# Mutating a minibinder against the ribonuclease P protein

The target was the protein component of ribonuclease P from Cyanobacteriota.

Target sequence: MGLPKAYRLKHRQDFQSVYRRGRSERGCFILLRVLPAPEDRSLPSRVGIVVSKKVSKHAVTRNRIKRRLRSVWKHLSPRIATGWRVVVSARSGAVECEYEDLLRELEELLKRVEVLYGHSRNHFL

Starting binder sequence: DEDEYASEYYQQQFALRMELRDEIMQKTGSEAAAQKFIDIADAKYLPLGKKQPYLSDKVQKEMEAEAAKIIKEALKENKKGGKQ

Modelled complex:
Amino acid sequence: MGLPKAYRLKHRQDFQSVYRRGRSERGCFILLRVLPAPEDRSLPSRVGIVVSKKVSKHAVTRNRIKRRLRSVWKHLSPRIATGWRVVVSARSGAVECEYEDLLRELEELLKRVEVLYGHSRNHFL
Amino acid sequence: DEDEYASEYYQQQFALRMELRDEIMQKTGSEAAAQKFIDIADAKYLPLGKKQPYLSDKVQKEMEAEAAKIIKEALKENKKGGKQ
């Protein structure tokens, strides 16, 4: 399902600022880029999910990947810090991976850029 | 009428630029080279005469060639600055 409007990166200006000034981390399936938005520090972080034609020329495939990444983001959202602008770009490896692979990698990348808080401590305590 | 919103075609070009920036960083380790690509791509490839520029194979190849040129130049700089 789609993300609520409040969680979506929508404007060209926002995408461009993340592209120009953000920090990147990469994995096998995902290229992540993040930028702090201090004017919105108490608001939910906003995400743009992009899948280029280099990943797949088939719109059905690109849309499937987008839907999976939206689901992953939604699952992680209680642990995602406020006040960030985020772009999640699928890499070619994302075509053949499972939801759980995307979840594991996006979680790892968000931790590396310190956007994900509250390690899964509730699993043990 | 929402000319400020990022269309699918804008997002396709943006995704390509992110991939090429990442390739420059991966191959050169140079933030300066990556920033040079960003500046050139913004000047050349985001013309706003229409709502969304079409991402043609030609434009994609031109961006890829620009990134390759920047990688070559950065690796050359590494050799000039590197001493054994």

All structures and outcomes here were computed by a predictive model, not measured, and real binding may differ.

## The central face and its edges

The first trial changed binder Phe14 to Ala in helix 1, where the ring had rested against target Phe15, Tyr19 and Val87. The mutation was predicted to boost binding, and the variant became the parent, the design on which further mutations were made. Alanine still touched target Phe15 and Tyr19, while binder Arg17 and Asp42 gained hydrogen bonds to that tyrosine. The smaller side chain probably let its neighbours settle around the target's aromatic rings.

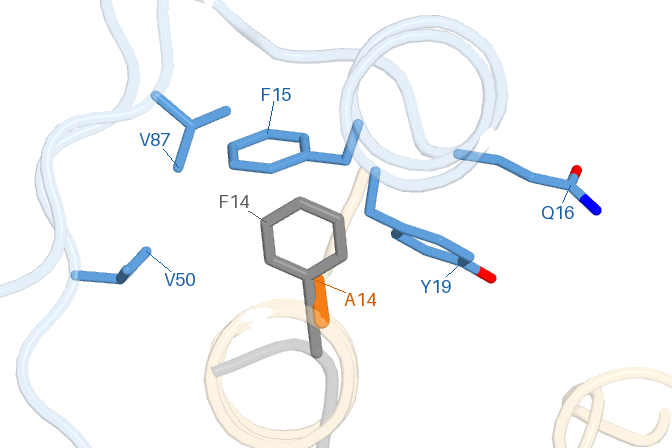
Binder Phe14 to Ala, with the old side chain gray, the new one orange, and target residues including Phe15, Tyr19 and Val87 blue. These views use one predicted model apiece and draw its polar contacts as dashes; the text goes by what most predictions agree on, which may be fewer bonds.

The second trial paired binder Leu20 to Ile in helix 1 with Ile38 to Leu in helix 2. Leu20 had grazed target Lys54, and Ile38 had lain against target Tyr19 and Arg20. Predicted binding was essentially unchanged, so the parent stayed. Ile20 made no lasting contact, while Leu38 kept both partners and added a hydrogen bond from its backbone to target Arg20. These swaps between isomers apparently preserved what mattered.

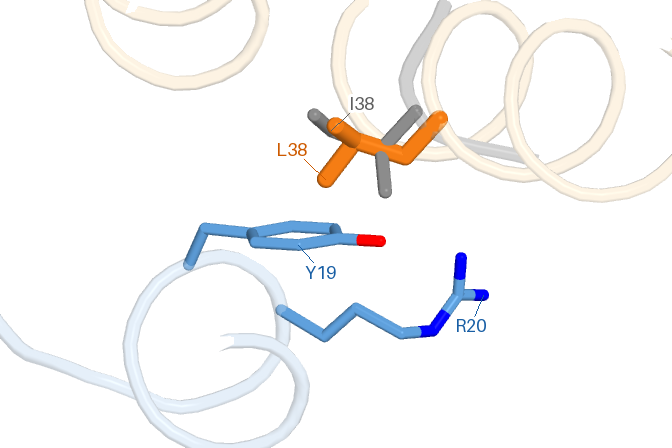
Binder Ile38 to Leu beside target Tyr19 and Arg20.

Next came binder Glu4 to Asp, in the N-terminal loop, and Met18 to Tyr, in helix 1. Glu4 had shared a backbone hydrogen bond with target Arg12, and Met18 had nestled among target Tyr19, Leu31, Arg33 and Val87. The pair was predicted to diminish binding and was dropped. Asp4 kept the backbone bond, but Tyr18 touched only target Tyr19. A rigid ring may fit the target's strands less well than flexible methionine, though the two mutations were not separated.

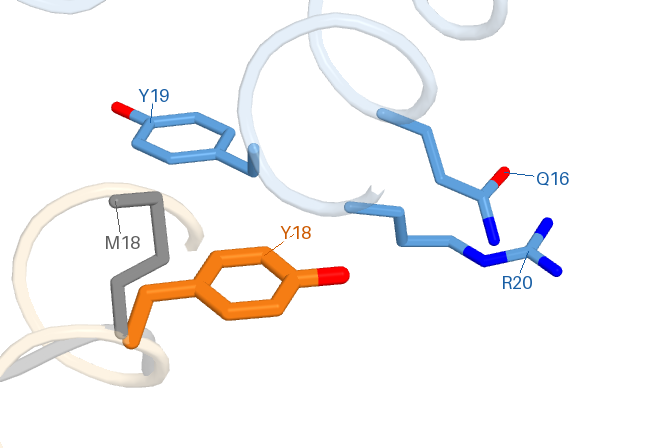
Binder Met18 to Tyr near target Gln16, Tyr19 and Arg20, with the old binder laid onto the new pose.

The fourth trial combined binder Gln12 to Thr in helix 1 with Gly49 to Trp in helix 2. Gln12 had hydrogen-bonded to the backbone of target Val51 and Lys53 and touched Ser52, whereas Gly49 had no regular partner. Expected binding diminished sharply, and the parent was kept. The variant could not be placed reliably on the target, leaving no contacts to interpret. Threonine may have been too short to reach the target backbone, or tryptophan may have disturbed the binder's fold.

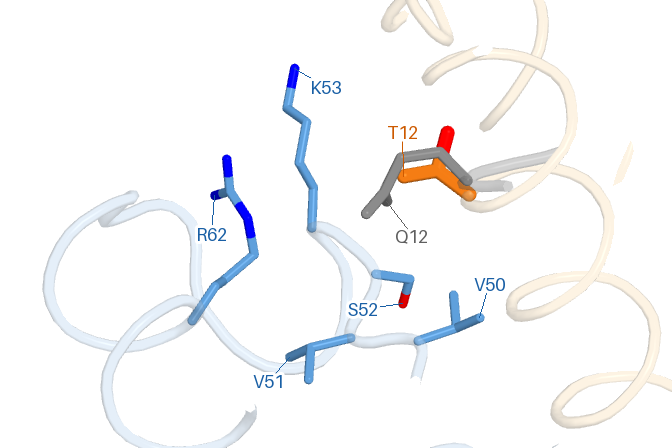
Binder Gln12 to Thr, shown with target Val51, Ser52 and Lys53.

In the fifth trial, binder Glu19 to Asn replaced a helix 1 residue that had hydrogen-bonded to target Ser52. This was predicted to diminish binding and was not kept. Asparagine bonded to the backbone of target Ala90 instead. Farther along the helix, binder Glu8 lost its salt bridge to target Lys66, and binder Gln11 came away from target Phe15. The new bond may have favored a less suitable seating of the helix.

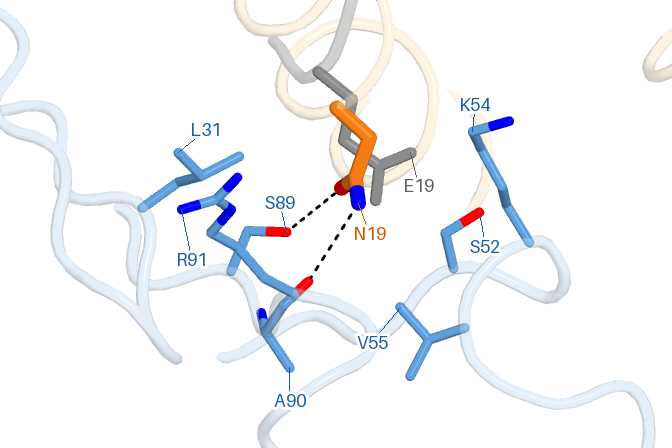
Binder Glu19 to Asn among target Ser52, Lys54 and Ala90.

## Salt bridges and the target's strands

Binder Asp42 to Tyr and Asp57 to Arg made up the sixth trial. From helix 2, Asp42 had hydrogen-bonded to target Gln16 and Tyr19 and formed a salt bridge with Arg20. From helix 3, Asp57 had paired with target Lys53. Together the mutations were predicted to diminish binding greatly, and neither was retained. No dependable model of the complex emerged. Removing acids that faced basic residues was a plausible cause, but each mutation's share remained unknown.

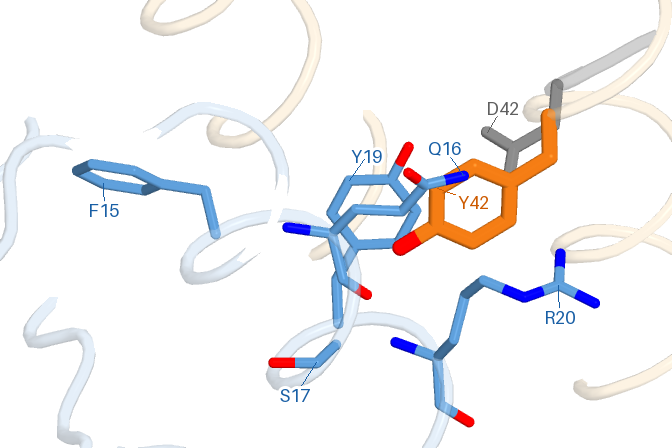
Binder Asp42 to Tyr near target Gln16, Tyr19 and Arg20, with the variant laid onto the parent's pose.

The seventh trial joined binder Met18 to Tyr with Glu64 to Tyr. The methionine had spanned target Tyr19, Leu31, Arg33 and Val87, and Glu64, in helix 3, had formed a salt bridge with target Lys54. Predicted binding diminished steeply, leaving the parent in place. Tyr18 again reached only target Tyr19, and Tyr64 merely brushed target Lys54. Losing a charge pair may have compounded the loss of packing on the strands.

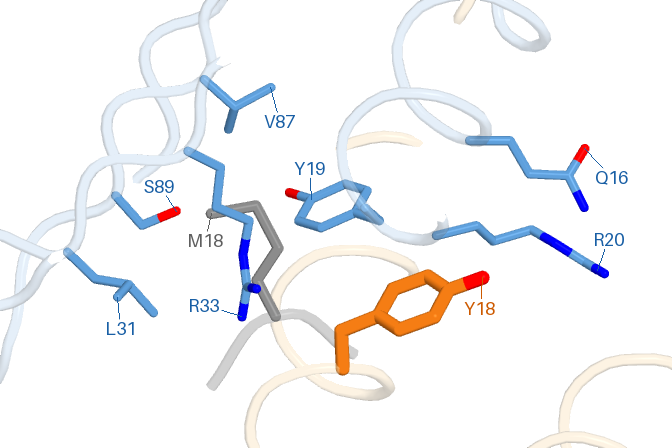
Binder Met18 to Tyr with target Tyr19, Leu31, Arg33 and Val87.

## The N-terminal loop and helix 1

The eighth trial changed binder Tyr5 to Glu, at a loop position that had leaned on target Lys10 and His11. The mutation was predicted to diminish binding and was set aside. Glutamate hardly reached target Lys10, and the salt bridge between binder Glu8 and target Lys66 disappeared. Even beside a lysine, an added negative charge seemed a poor substitute for the ring's broad packing surface.

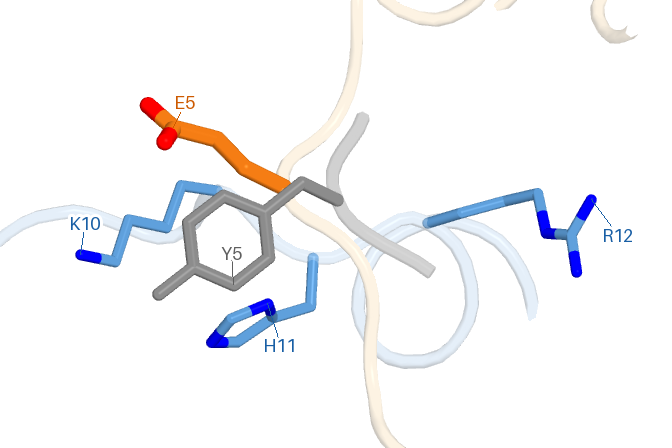
Binder Tyr5 to Glu next to target Lys10, His11 and Arg12.

Both mutations of the ninth trial, Gln11 to Ile and Met18 to Phe, lay in binder helix 1. Gln11 had touched target Phe15, and Met18 had contacted target Tyr19 and the strands. Binding was predicted to diminish markedly, so the parent stood. Ile11 reached target Phe15 and Val50, but the binder shifted and Phe18 retained only target Tyr19. Phenylalanine thus lost the same contacts as tyrosine, suggesting trouble with the ring itself, although neither was tested alone.

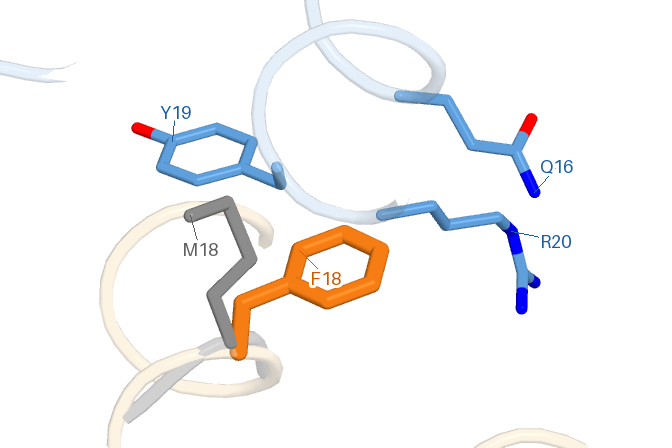
Binder Met18 to Phe near target Gln16, Tyr19 and Arg20, with the old binder superimposed on the new pose.

The tenth trial brought together binder Tyr5 to Gln and Ala15 to Leu. Tyr5 had lain along target Lys10 and His11, while Ala15, in helix 1, had sat against target Val50. Computed binding diminished severely, and both mutations were discarded. The binder's placement was too uncertain for contacts to explain this. Leucine might have crowded a close approach, glutamine might have loosened the loop, or both.

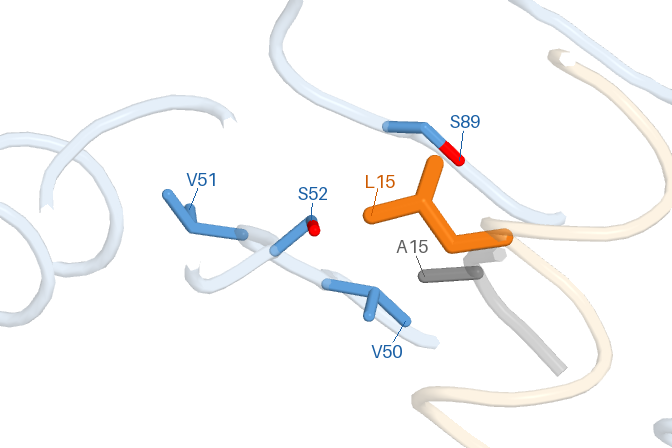
Binder Ala15 to Leu with target Val50, Ser52 and Ser89.

In the eleventh trial, binder Asp3 to Leu accompanied Glu19 to Leu. The backbone of Asp3, in the loop, had hydrogen-bonded to target Arg12, and Glu19 had bonded to target Ser52. This pair was predicted to boost binding, and the variant became the parent. Leu3 lay against target His11 and Leu19 against target Lys54, while binder Met18 traded target Tyr19 for Ser89. Nonpolar contact with a histidine ring and a lysine's carbon chain may have outweighed the lost hydrogen bonds, but neither leucine could be credited separately.

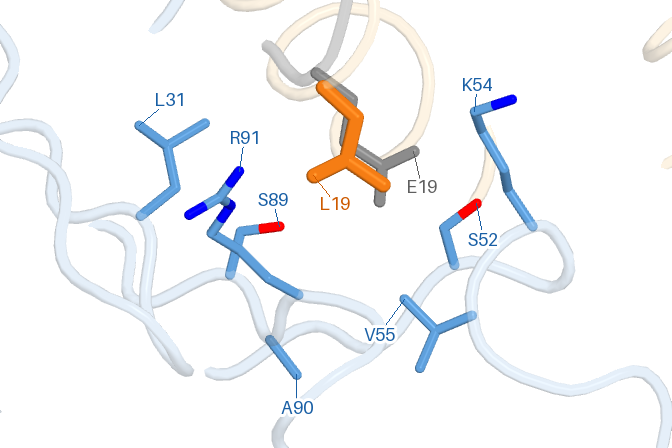
Binder Glu19 to Leu among target Ser52, Lys54 and Val55.

The twelfth trial changed binder Glu4 to Asn. In the new parent, this loop glutamate had held target Arg12 through packing, a salt bridge and a hydrogen bond between backbones. Predicted binding held about level, and the mutation was not adopted. Asparagine gave up the packing and salt bridge, but its backbone stayed bonded to target Arg12 and also bonded to His11. The main chain probably mattered more here than the charge.

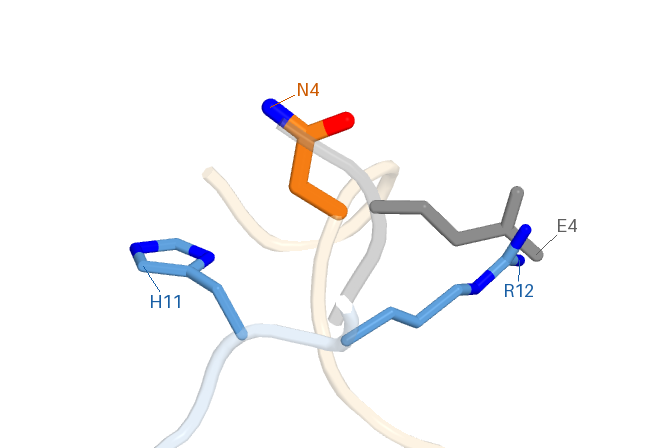
Binder Glu4 to Asn beside target His11 and Arg12.

## Helix 1 and the helix 3 flank

Binder Ala15 to Tyr and Gln60 to Asp formed the thirteenth trial. Ala15 had fitted against target Val50 and Ser52, and Gln60, in helix 3, had skimmed target Lys53 and Lys54. The combination was predicted to diminish binding greatly and was not carried forward. Tyr15 added contact with target Ser89 and Asp60 formed a salt bridge with target Lys53, yet binder Leu16 and Leu19 both parted from target Lys54. The new contacts may have cost more useful packing, through either mutation.

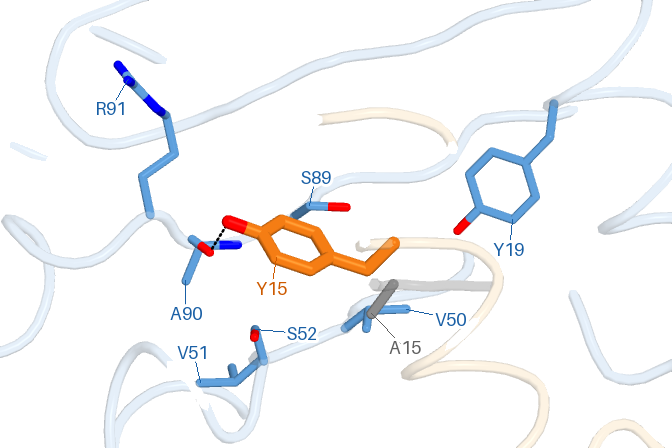
Binder Ala15 to Tyr with target Val50, Ser52 and Ser89.

The fourteenth trial changed binder Arg17 to Met in helix 1, where arginine had both touched and hydrogen-bonded to target Tyr19. Predicted binding received a boost, making this the new parent. Methionine kept the packing, binder Gln13 now supplied a hydrogen bond to the tyrosine, and binder Tyr5 gained contact with target Lys5. A neutral, flexible chain likely suited the ring while removing positive charge near a basic target.

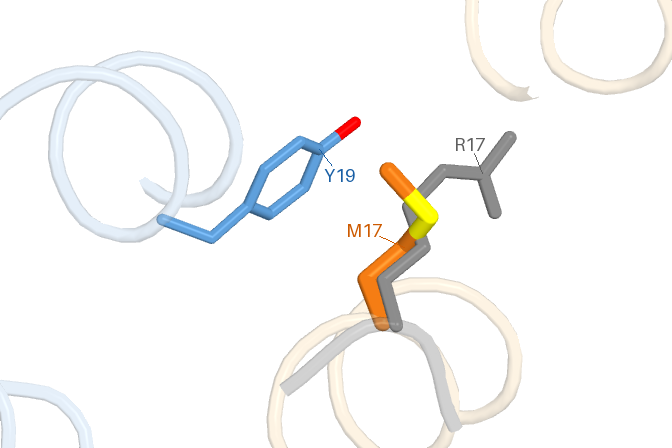
Binder Arg17 to Met beside target Tyr19.

For the fifteenth trial, the mutations were binder Asp22 to His in helix 1 and Glu64 to Asp in helix 3. Asp22 had touched target Leu31 and Arg26, forming a salt bridge with the latter, and Glu64 had paired with target Lys54. Little changed in expected binding, and the parent remained. His22 kept the packing without the salt bridge, while Asp64 preserved its own charge pair. The charge at binder position 22 therefore seemed dispensable in this setting.

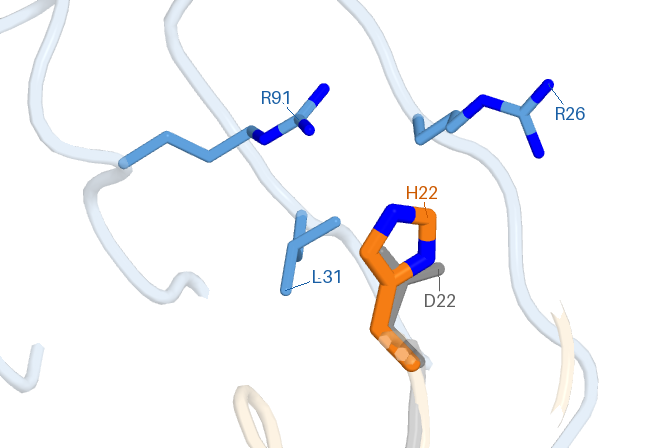
Binder Asp22 to His near target Arg26, Leu31 and Arg91.

The sixteenth trial made binder Gln60 to Asp alone, replacing a residue only lightly in touch with target Lys53 and Lys54. It was predicted to diminish binding sharply and was rejected. This time aspartate only grazed target Lys53. Distant contacts also broke: binder Tyr5 left target Lys5, binder Gln13 lost its bond to target Tyr19, and binder Ala14 left target Phe15. The local contacts did not explain so large an effect, though aspartate's low helix propensity may have unsettled helix 3. The result also meant that the thirteenth trial could not be blamed simply on binder Tyr15.

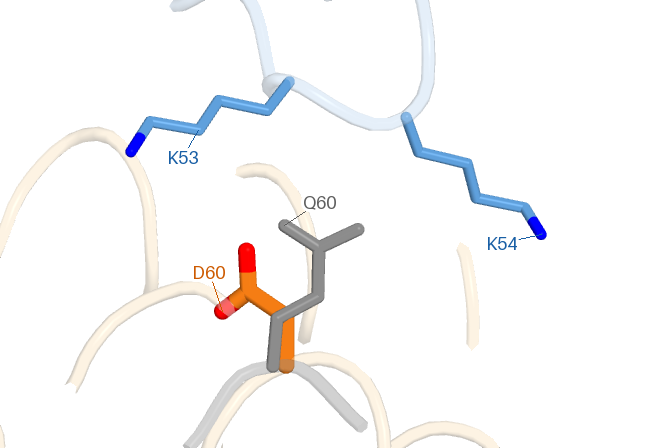
Binder Gln60 to Asp with target Lys53 and Lys54.

The seventeenth trial changed binder Gln26 to Ala, late in helix 1, where glutamine had rested on target Arg26. Binding was predicted to stay about the same, and the parent was retained. Alanine had no persistent contact with the target, which suggested that this peripheral packing had contributed little.

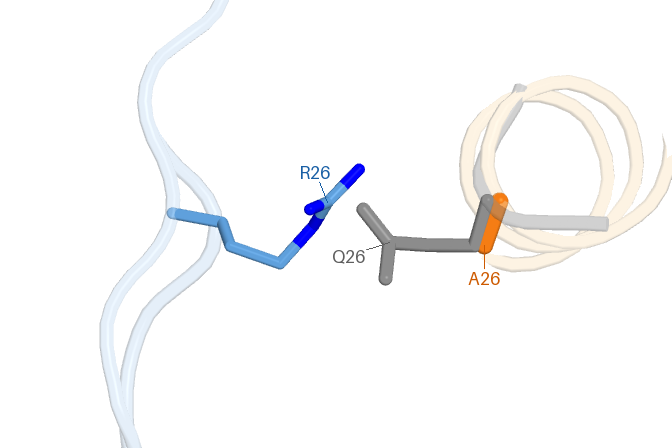
Binder Gln26 to Ala beside target Arg26.

## The interface as a whole

The best design carried Asp3 to Leu, Phe14 to Ala, Arg17 to Met and Glu19 to Leu. Together these mutations were predicted to boost binding greatly over the start, and the interface was modelled with confidence.

Final binder sequence: DELEYASEYYQQQAALMMLLRDEIMQKTGSEAAAQKFIDIADAKYLPLGKKQPYLSDKVQKEMEAEAAKIIKEALKENKKGGKQ

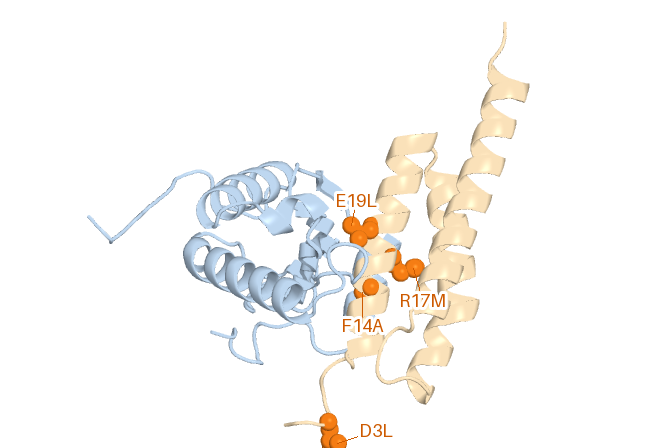
The final complex, with the target pale blue, the binder pale orange and side chains that differ from the start as orange spheres.

The predictions favored a close-fitting, largely nonpolar centre on binder helix 1. The clearest evidence supported small Ala14 against target Phe15 and Tyr19, and neutral Met17 against the same tyrosine. Flexible binder Met18 reached target Leu31, Arg33, Val87 and Ser89, while binder Ala15 sat against target Val50 and Ser52. Leucines at binder positions 3 and 19 were favored as a pair, and in the loop, aromatic Tyr5 was preferred to glutamate.

Around this centre, the favored design met basic target residues with acids: binder Glu8 faced target Lys66, binder Asp39 and Asp42 faced target Arg20, and binder Asp57 and Glu64 faced target Lys53 and Lys54, respectively. Binder positions 4, 20, 22, 26 and 38 tolerated the substitutions tried, as did position 64 when it stayed acidic.

Extra negative charge was no general solution, since the predictions disfavored Glu5 and especially Asp60 in the binder. They also disfavored Asn19. With less certainty, because the mutations came in pairs, they argued against rings at binder position 18, bulk at 15, shortening Gln12, and giving up the acids at 42, 57 and 64.